The target is a phage protein, with the sequence: MTAAVGFPDAEQVAENLLADLGYACKWLPDDLEANLPVLLVTRIGGTDDGVTDRAEVQVDVWHVDRPQAWALASKVRDRINVLASGGDVAGVWVDHARVLVAGQQIPTENPDDRRVVQTVRIDMRPPL

The starting antibody Fv, numbered sequentially along each chain, is: VH: QVQLQQSGPELVRPGASVKMSCKASGYTISRYATHWVKQRPGQALEWIGMIKSKNGLLTLNQKFRGKATLNVDKSSNTAYMQLSSLTSEDSAVYYCARFAFDSQYWGQGTTLTVSS VL: DIQMTQSPASLSASVGETVTITCRASENINDYLTWYQQKQGKSPQLLVYNADNLAEGVPSRFSGSGSGTQFSLKINSLQPEDFGGYFCQHDLSYPLTFGGGTKLEVK

This is the structural model for those sequences.
């Protein structure tokens, strides 16, 4: 039985896009400090219409301090922006990508100044 | 301490294939992408691609599609690159590396000579 | 692909001199330019990331500058250990591409 052809894995595409920047992952490592900088990709939403999957992916970055975390987040944003007119990521054609929610640090009772969060959208179709 | 140890020099004939290794120590190789870079004298370095796992954590420069095949063996903590259909243009030093935003680790390089 | 054009290809200088190496990208790469040093027979070593940030352990006599398409590496007061190869690389997008290199030789 041949596997059904479906939409590319948006988390995999995001991980491949960022893999040279540090520890890009779908699951946080047990020892975050030992693996800095860390880039966590998580699909948090988006829908498909049967032709195009419009995935919403959260990208969390951690580095050793606040300036480096923001610098890393800026590089993530700019890589996403390269895909605004389409591009190939590890053999997957991305039709369009953009930042939905710009970098921010989440105000919680225990905020981490070394973490910056973005939400991006990645539009993909099944491989031909 | 993070180190990448590459296999020794290779002398091969045109048309053959060769497989090189890059053994990681000080970290688990499948946690980071392993990059491969070609260096010919008098020419710019060329990025061949990277691999973390063959299940989609693999990016290959289009120039090397059909030429280079990348693999990782978790049990031996070793990355591999195979080059096929060798020609004299493939004679070069090949490096493996681990990149990050502000740090890098490089292997010592593997010299490949393709000669008739 | 983004092409990186580096100049000069070779450069002769004396200890104590200040030299500048330049790198041009074929399109805007923001500040995502990396500089390497490579001694003969050795693997590349990271000097500068993101155009102007010195990597850990790199002496302050090295400095990077530039953005967009034009970048420079400056080495103040050359030391004997600074002679060797230098090249740039962009990491805005894949494929990663490198400049042709500059050989810095003692005069």
């Amino acid at each position: 039985m041949t596997a059904a052809v479906g939409f590319p894995d948006a988390e995999q595409v995001a991980e491949n896009l960022l893999a040279d920047l540090g520890y890009a992952c779908k699951w946080l490592p047990d020892d975050l400090e030992a693996n800095l900088p860390v880039l966590l990709v998580t699909r948090i939403g988006g829908t498909d219409d049967g032709v195009t999957d419009r995935a919403e992916v959260q990208v969390d970055v951690w580095h050793v301090d606040r300036p480096q975390a923001w610098a890393l987040a800026s590089k993530v944003r700019d890589r996403i922006n390269v895909l605004a007119s389409g591009g190939d990521v590890a053999g997957v054609w991305v039709d369009h990508a953009r930042v939905l929610v710009a970098g921010q640090q989440i105000p919680t009772e225990n905020p981490d100044d070394r973490r910056v969060v973005q939400t991006v959208r990645i539009d993909m179709r099944p491989p031909l | 301490q993070v180190q990448l140890q590459q296999s020794g020099p290779e002398l091969v004939r045109p048309g053959a294939s060769v497989k090189m290794s890059c053994k990681a120590s000080g970290y688990t190789i499948s946690r980071y992408a392993t990059h491969w870079v070609k260096q010919r004298p008098g020419q710019a370095l060329e990025w061949i691609g990277m691999i973390k796992s063959k299940n989609g954590l693999l990016t290959l420069n289009q120039k090397f599609r059909g030429k280079a095949t990348l693999n990782v063996d978790k049990s031996s903590n070793t990355a591999y690159m195979q080059l096929s259909s060798l020609t004299s243009e493939d004679s070069a030093v090949y490096y493996c590396a681990r990149f990050a935003f502000d740090s890098q680790y490089w292997g010592q390089g593997t010299t490949l000579t393709v000669s008739s | 692909d983004i092409q990186m054009t580096q100049s000069p290809a070779s450069l002769s200088a004396s200890v104590g001199e200040t030299v500048t190496i330049t790198c041009r990208a074929s399109e805007n790469i923001n500040d995502y330019l990396t500089w390497y040093q490579q001694k003969q027979g050795k693997s590349p070593q990271l000097l500068v990331y993101n155009a102007d940030n010195l990597a850990e352990g790199v002496p302050s006599r090295f400095s990077g500058s530039g953005s967009g398409t034009q970048f420079s590496l400056k080495i103040n007061s050359l030391q004997p250990e600074d002679f060797g190869g230098y090249f740039c690389q962009h990491d805005l997008s894949y494929p990663l591409t490198f400049g042709g290199g500059t050989k810095l030789e003692v005069k």

All structures and effects on binding described here are computed estimates that have not been tested experimentally.

Under the variant VH A100D + VL D31K + VL S93R, interaction with the target is predicted to be much more favorable than for the starting design. In CDR-H3, A100 only grazes the target loop D20–G22 and nearby P37, whereas D100 packs against G22. VL position 31 has no steady contact with either side chain, and VL R93 rests on target V82 as the serine does. Elsewhere, VH R31 and N55 gain hydrogen bonds to target N35 and Q12. Both VL mutations add positive charge, which may suit a surface bearing D20 and D78, but no single mutation can be credited. This variant becomes the incumbent.

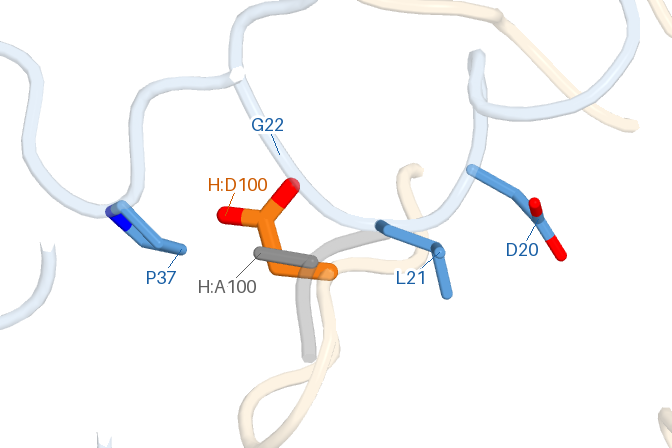
VH A100D beside target D20, L21, G22 and P37, with the old side chain in gray, the new one in orange and target residues in blue. In every panel, a dashed line is a polar contact in that particular model; the discussion ignores those that don't recur across predictions.

Binding after VH R31N + VL Y32S is predicted to be stronger. In CDR-H1, N31 keeps the packing on target Y23 but gives up the arginine's hydrogen bond to N35. In CDR-L1, Y32 lies against target K75 and D78 and hydrogen-bonds to D78, while the much smaller S32 hydrogen-bonds to K75. VH N55 also gains contact with target E15, and VL D91 is no longer close to the like-charged target D20. Shorter polar side chains may let the loops settle more comfortably. Both mutations are carried forward into the new incumbent.

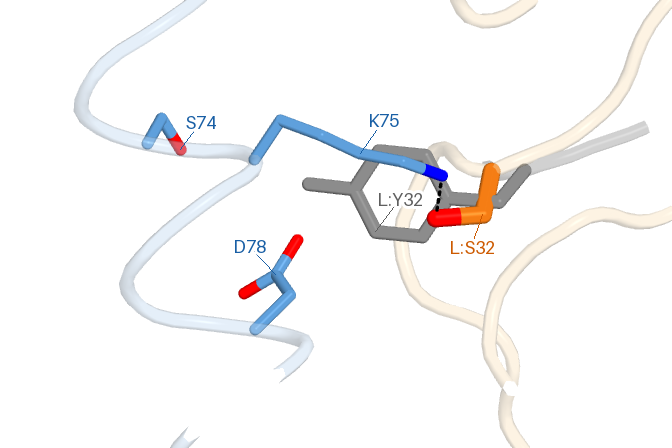
VL Y32S with target S74, K75 and D78.

Introducing VL N30H + R93F + Y94H is expected to leave binding about as it is. H30 packs on target D78 without the asparagine's hydrogen bond. F93 extends the contact with target V82 to L17 and L83, a hydrophobic patch suited to an aromatic ring. H94 keeps the tyrosine's hydrogen bond to target D20 but not the one to R79, and VL D91 loses its salt bridge to R79. Added packing may offset the lost polar contacts, and the incumbent is retained.

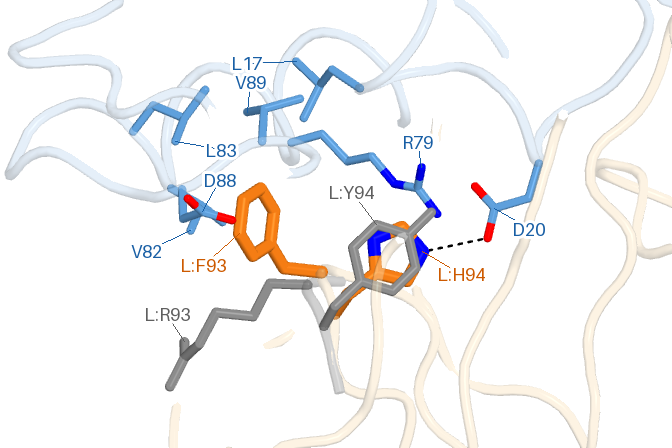
VL R93F and Y94H with target L17, D20, R79, V82 and L83.

Modeling of VH D100H + VH D102Y + VL Y94K suggests that it greatly hurts binding. H100 still packs on target G22. Y102 lies against target P37 and H63 but lacks the aspartate's hydrogen bond to H63. VL Y94 hydrogen-bonds to both target D20 and R79, whereas K94 forms a salt bridge with D20 at the price of placing a positive charge beside R79. The pose shifts, and VH A33 and N55 lose contacts. Charge repulsion and added bulk in CDR-H3 are both plausible causes, and none of the mutations is kept.

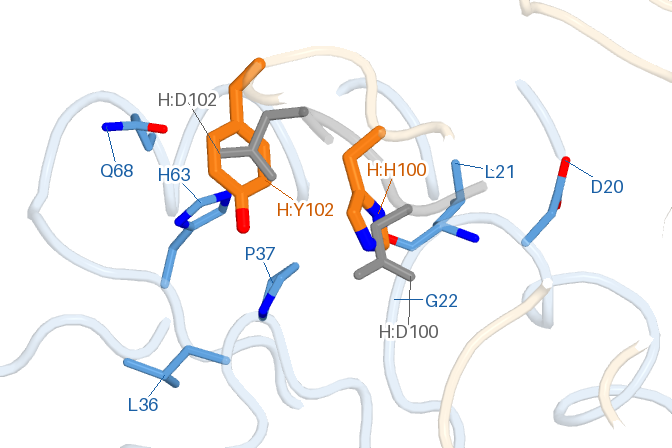
VH D102Y and D100H with target D20, L21, G22, P37 and H63.

Under the variant VH L58G + VL N30Y + VL Y49S, interaction with the target is predicted to be strongly disfavored. In the incumbent, VH L58 only brushes target A90, VL N30 packs on and hydrogen-bonds to D78, and the framework residue VL Y49 hydrogen-bonds to Q68. The variant cannot be placed reliably on the target, so its contacts are unknown. Glycine may loosen CDR-H2, or tyrosine may be too large beside D78.

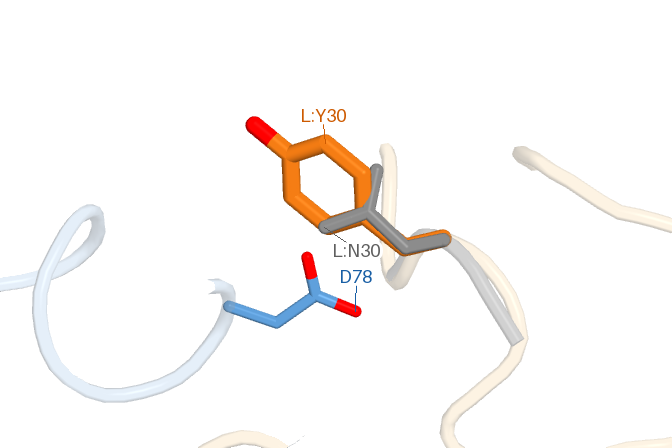
VL N30Y near target D78, with the variant overlaid on the incumbent's pose.

Binding after VH L58Y + D102I is computed to be much weaker. Y58 makes no lasting contact with the target. I102 packs on target H63 and Q68 but cannot hydrogen-bond to the histidine as D102 does. The backbone hydrogen bond from VH F101 to target L21 also disappears, as do the VL Y49 bond to Q68 and the VL D91 salt bridge to R79. Together with the D102Y variant, this suggests that a small polar residue at VH 102 helps to seat CDR-H3, although neither substitution is tested alone.

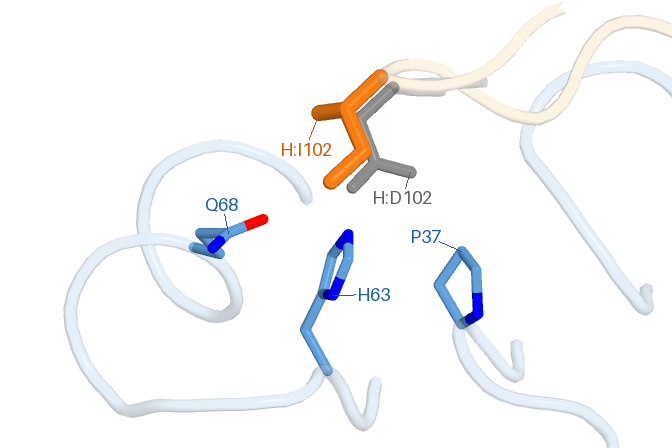
VH D102I with target P37, H63 and Q68.

Introducing VH F101L + VL R93K is expected to weaken binding. L101 keeps the backbone hydrogen bond to target L21 and packs on the same helix residues as phenylalanine: A71, L72 and K75. K93 stays on target V82, and the only contact lost is the VL D91 salt bridge to R79. These nearly unchanged contacts explain little, though leucine may fill the space against the helix less completely than the ring does. The incumbent stands.

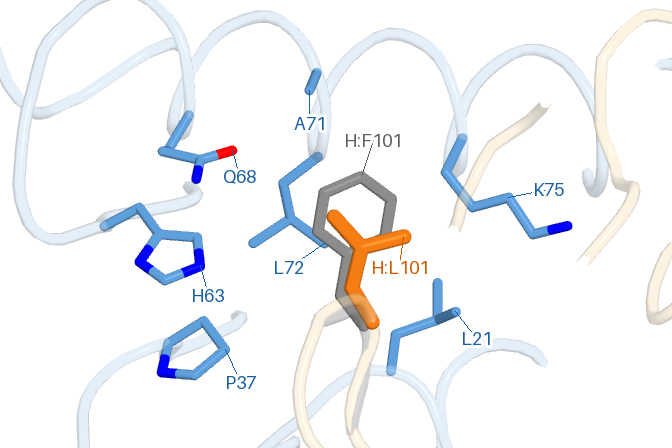
VH F101L with target L21, A71, L72 and K75.

Modeling of VH K52N + L57G + F99E suggests that it severely impairs binding. In the incumbent's CDR-H2, K52 forms a salt bridge with target E15 and a hydrogen bond to the A24 backbone, and L57 packs on N16 and A90. F99, in CDR-H3, lightly touches target D20–G22. The variant yields no trustworthy pose. It removes a charge partner for E15, strips away a packing side chain and could put an acid near D20, any of which might contribute.

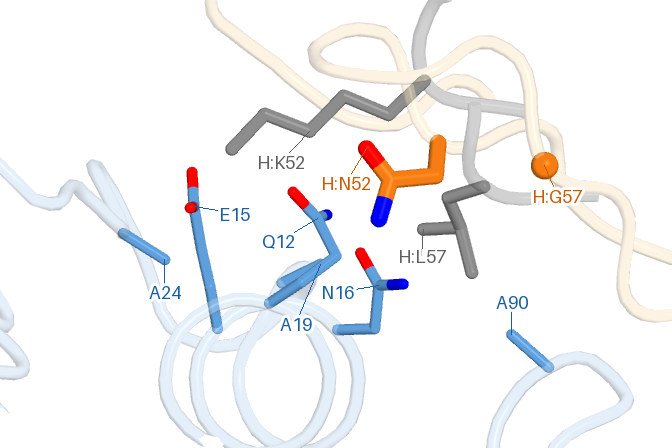
VH K52N and L57G near target E15, N16, A24 and A90, with the variant overlaid on the incumbent's pose.

Under the variant VH L57V + VL S32N, interaction with the target is predicted to be essentially unaffected. The shorter V57 loses the packing on target N16 and only just reaches A90, while nearby VH N55 loses its hydrogen bonds to Q12 and N16. VL N32 hydrogen-bonds to both target K75 and D78, where serine reaches only K75. A gain in CDR-L1 may balance a loss in CDR-H2, and the incumbent is unchanged.

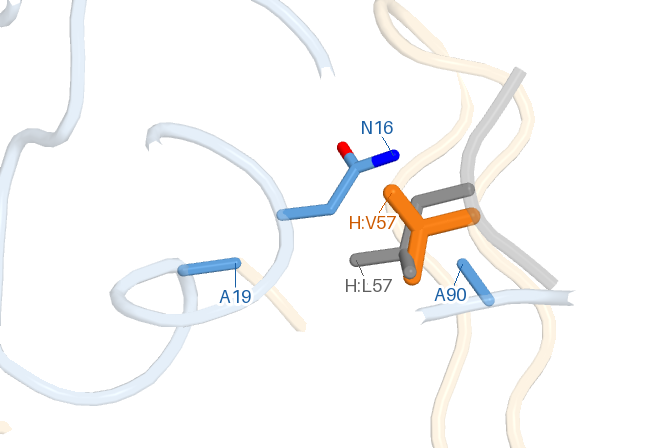
VH L57V with target N16, A19 and A90.

Binding after VH T59I + VL Y49S is computed to be about the same. I59 turns a marginal contact with target A90 into packing, as suits a nonpolar pair. S49 loses the tyrosine's hydrogen bond to target Q68 and makes no replacement contact. That bond therefore appears dispensable or readily compensated, which points toward VH L58G or VL N30Y in the earlier variant containing Y49S. Neither mutation is adopted.

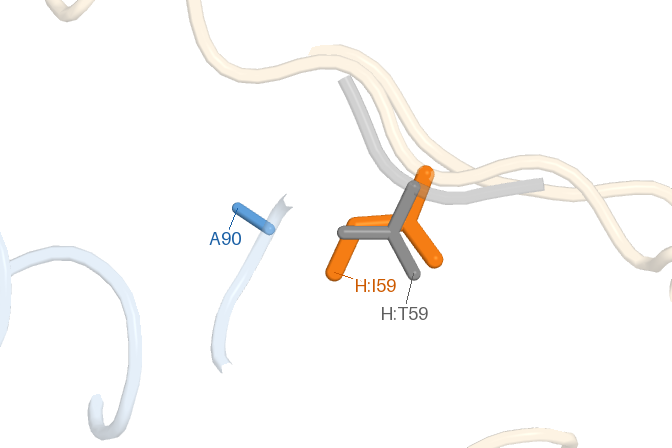
VH T59I with target A90.

Introducing VL L92G + R93G is expected to weaken binding greatly. In CDR-L3, L92 packs on target D78 and V82, and R93 on V82. G92 scarcely reaches V82 and G93 has no steady contact, while neighboring VL Y94 loses its hydrogen bond to target R79. The likely costs are an uncovered hydrophobic spot on the target helix and a loop made more flexible by consecutive glycines.

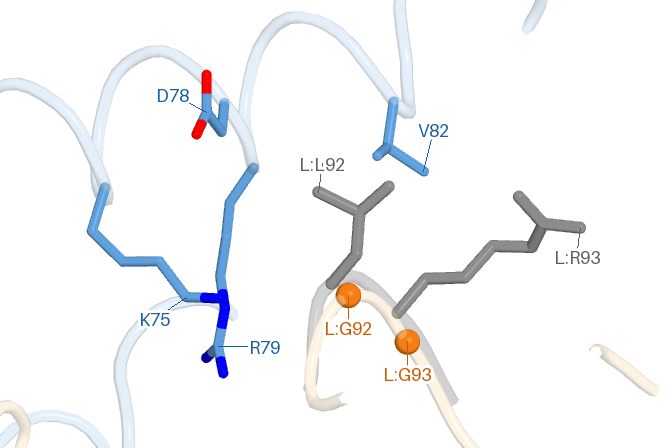
VL L92G and R93G with target K75, D78, R79 and V82.

Modeling of VH N31G + VL K31V + VL Y49L suggests that it hurts binding. VH G31 loses most of the packing on target Y23. VL V31 lacks even the lysine's slight contact with D78, and L49 cannot hydrogen-bond to Q68. VL D91 and Y94 also lose hydrogen bonds to target K75 and R79, respectively. Because the Q68 bond is absent from the neutral T59I + Y49S variant too, the lost Y23 packing or the lost positive charge near D78 seems the more likely cause.

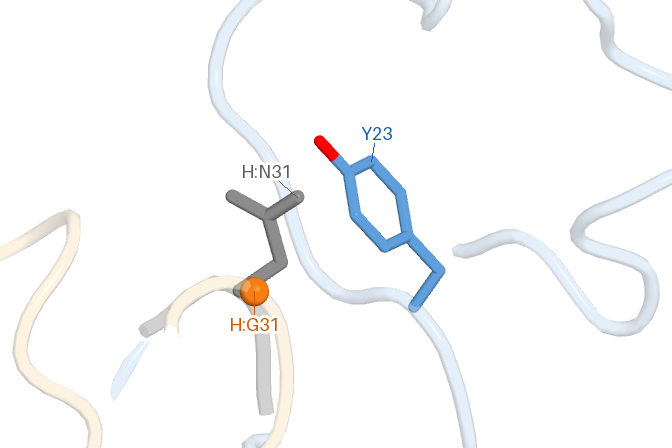
VH N31G with target Y23.

Under the variant VH F99Y + VL R93S, interaction with the target is predicted to be little changed. Y99 skims target D20–G22 just as phenylalanine does, and its hydroxyl gains no hydrogen bond. S93, the starting residue, still packs on target V82. Arginine thus seems unnecessary at VL 93 in this background, hinting that the first variant owes its gain more to VH A100D or VL D31K. The incumbent is retained.

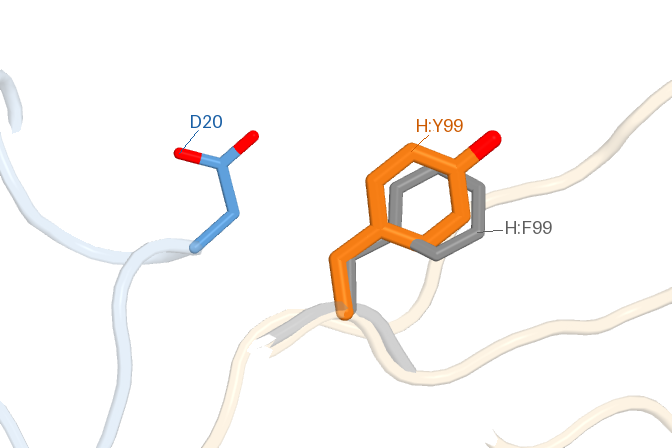
VH F99Y with target D20.

Binding after VH N55Y + VL D91T + VL L92Y is computed to be much weaker. In the incumbent, VH N55 fits against the target helix and hydrogen-bonds to Q12, E15 and N16. VL D91 forms salt bridges and backbone hydrogen bonds with target K75 and R79, and L92 packs on D78 and V82. The variant has no reliably modeled pose. Threonine cannot supply the aspartate's charge, and either tyrosine may crowd a close-fitting site, but these effects cannot be separated.

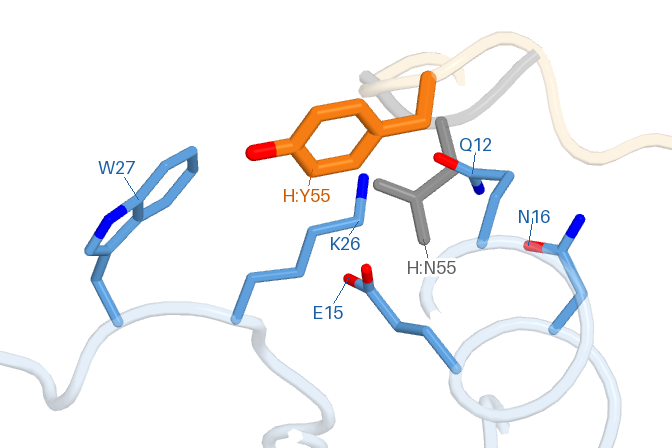
VH N55Y near target Q12, E15 and N16, with the variant overlaid on the incumbent's pose.

The best design overall is the incumbent established by the second variant, carrying VH R31N + A100D and VL D31K + Y32S + S93R. Its interface is modeled with confidence, and it is predicted to bind far better than the starting design.

Its sequence is: VH: QVQLQQSGPELVRPGASVKMSCKASGYTISNYATHWVKQRPGQALEWIGMIKSKNGLLTLNQKFRGKATLNVDKSSNTAYMQLSSLTSEDSAVYYCARFDFDSQYWGQGTTLTVSS VL: DIQMTQSPASLSASVGETVTITCRASENINKSLTWYQQKQGKSPQLLVYNADNLAEGVPSRFSGSGSGTQFSLKINSLQPEDFGGYFCQHDLRYPLTFGGGTKLEVK

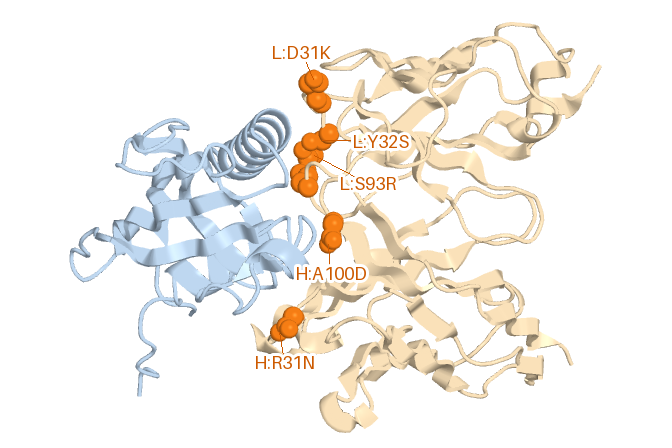
The final complex, with the target in pale blue, the binder in pale orange and the side chains that differ from the start as orange spheres.

The predictions favor a binder that grips the target's D20–G22 loop and the helices around it, although every preference is inferred from combined mutations. In CDR-H3, they favor aspartate at VH 100 against target G22, phenylalanine at 101 against A71, L72 and K75, and aspartate at 102 hydrogen-bonded to H63. The target's Q12, E15 and N16 are served by lysine at VH 52 and a compact polar residue at 55, and its Y23 by packing from VH 31 and 32.

On the light chain, the predictions favor an acid at VL 91 for target K75 and R79, leucine at 92 against V82, and a neutral hydrogen-bonding ring at 94 facing D20. Serine or asparagine suits VL 32, and lysine at VL 31 may help near target D78. VL 93 accepts varied side chains, and conservative changes at VH 57, 59 and 99 appear tolerated. The changes to avoid are glycines in the contact loops, bulky or hydrophobic replacements at VH 102, a positive charge at VL 94 beside target R79, and removal of the charges that pair with target E15, K75 and R79.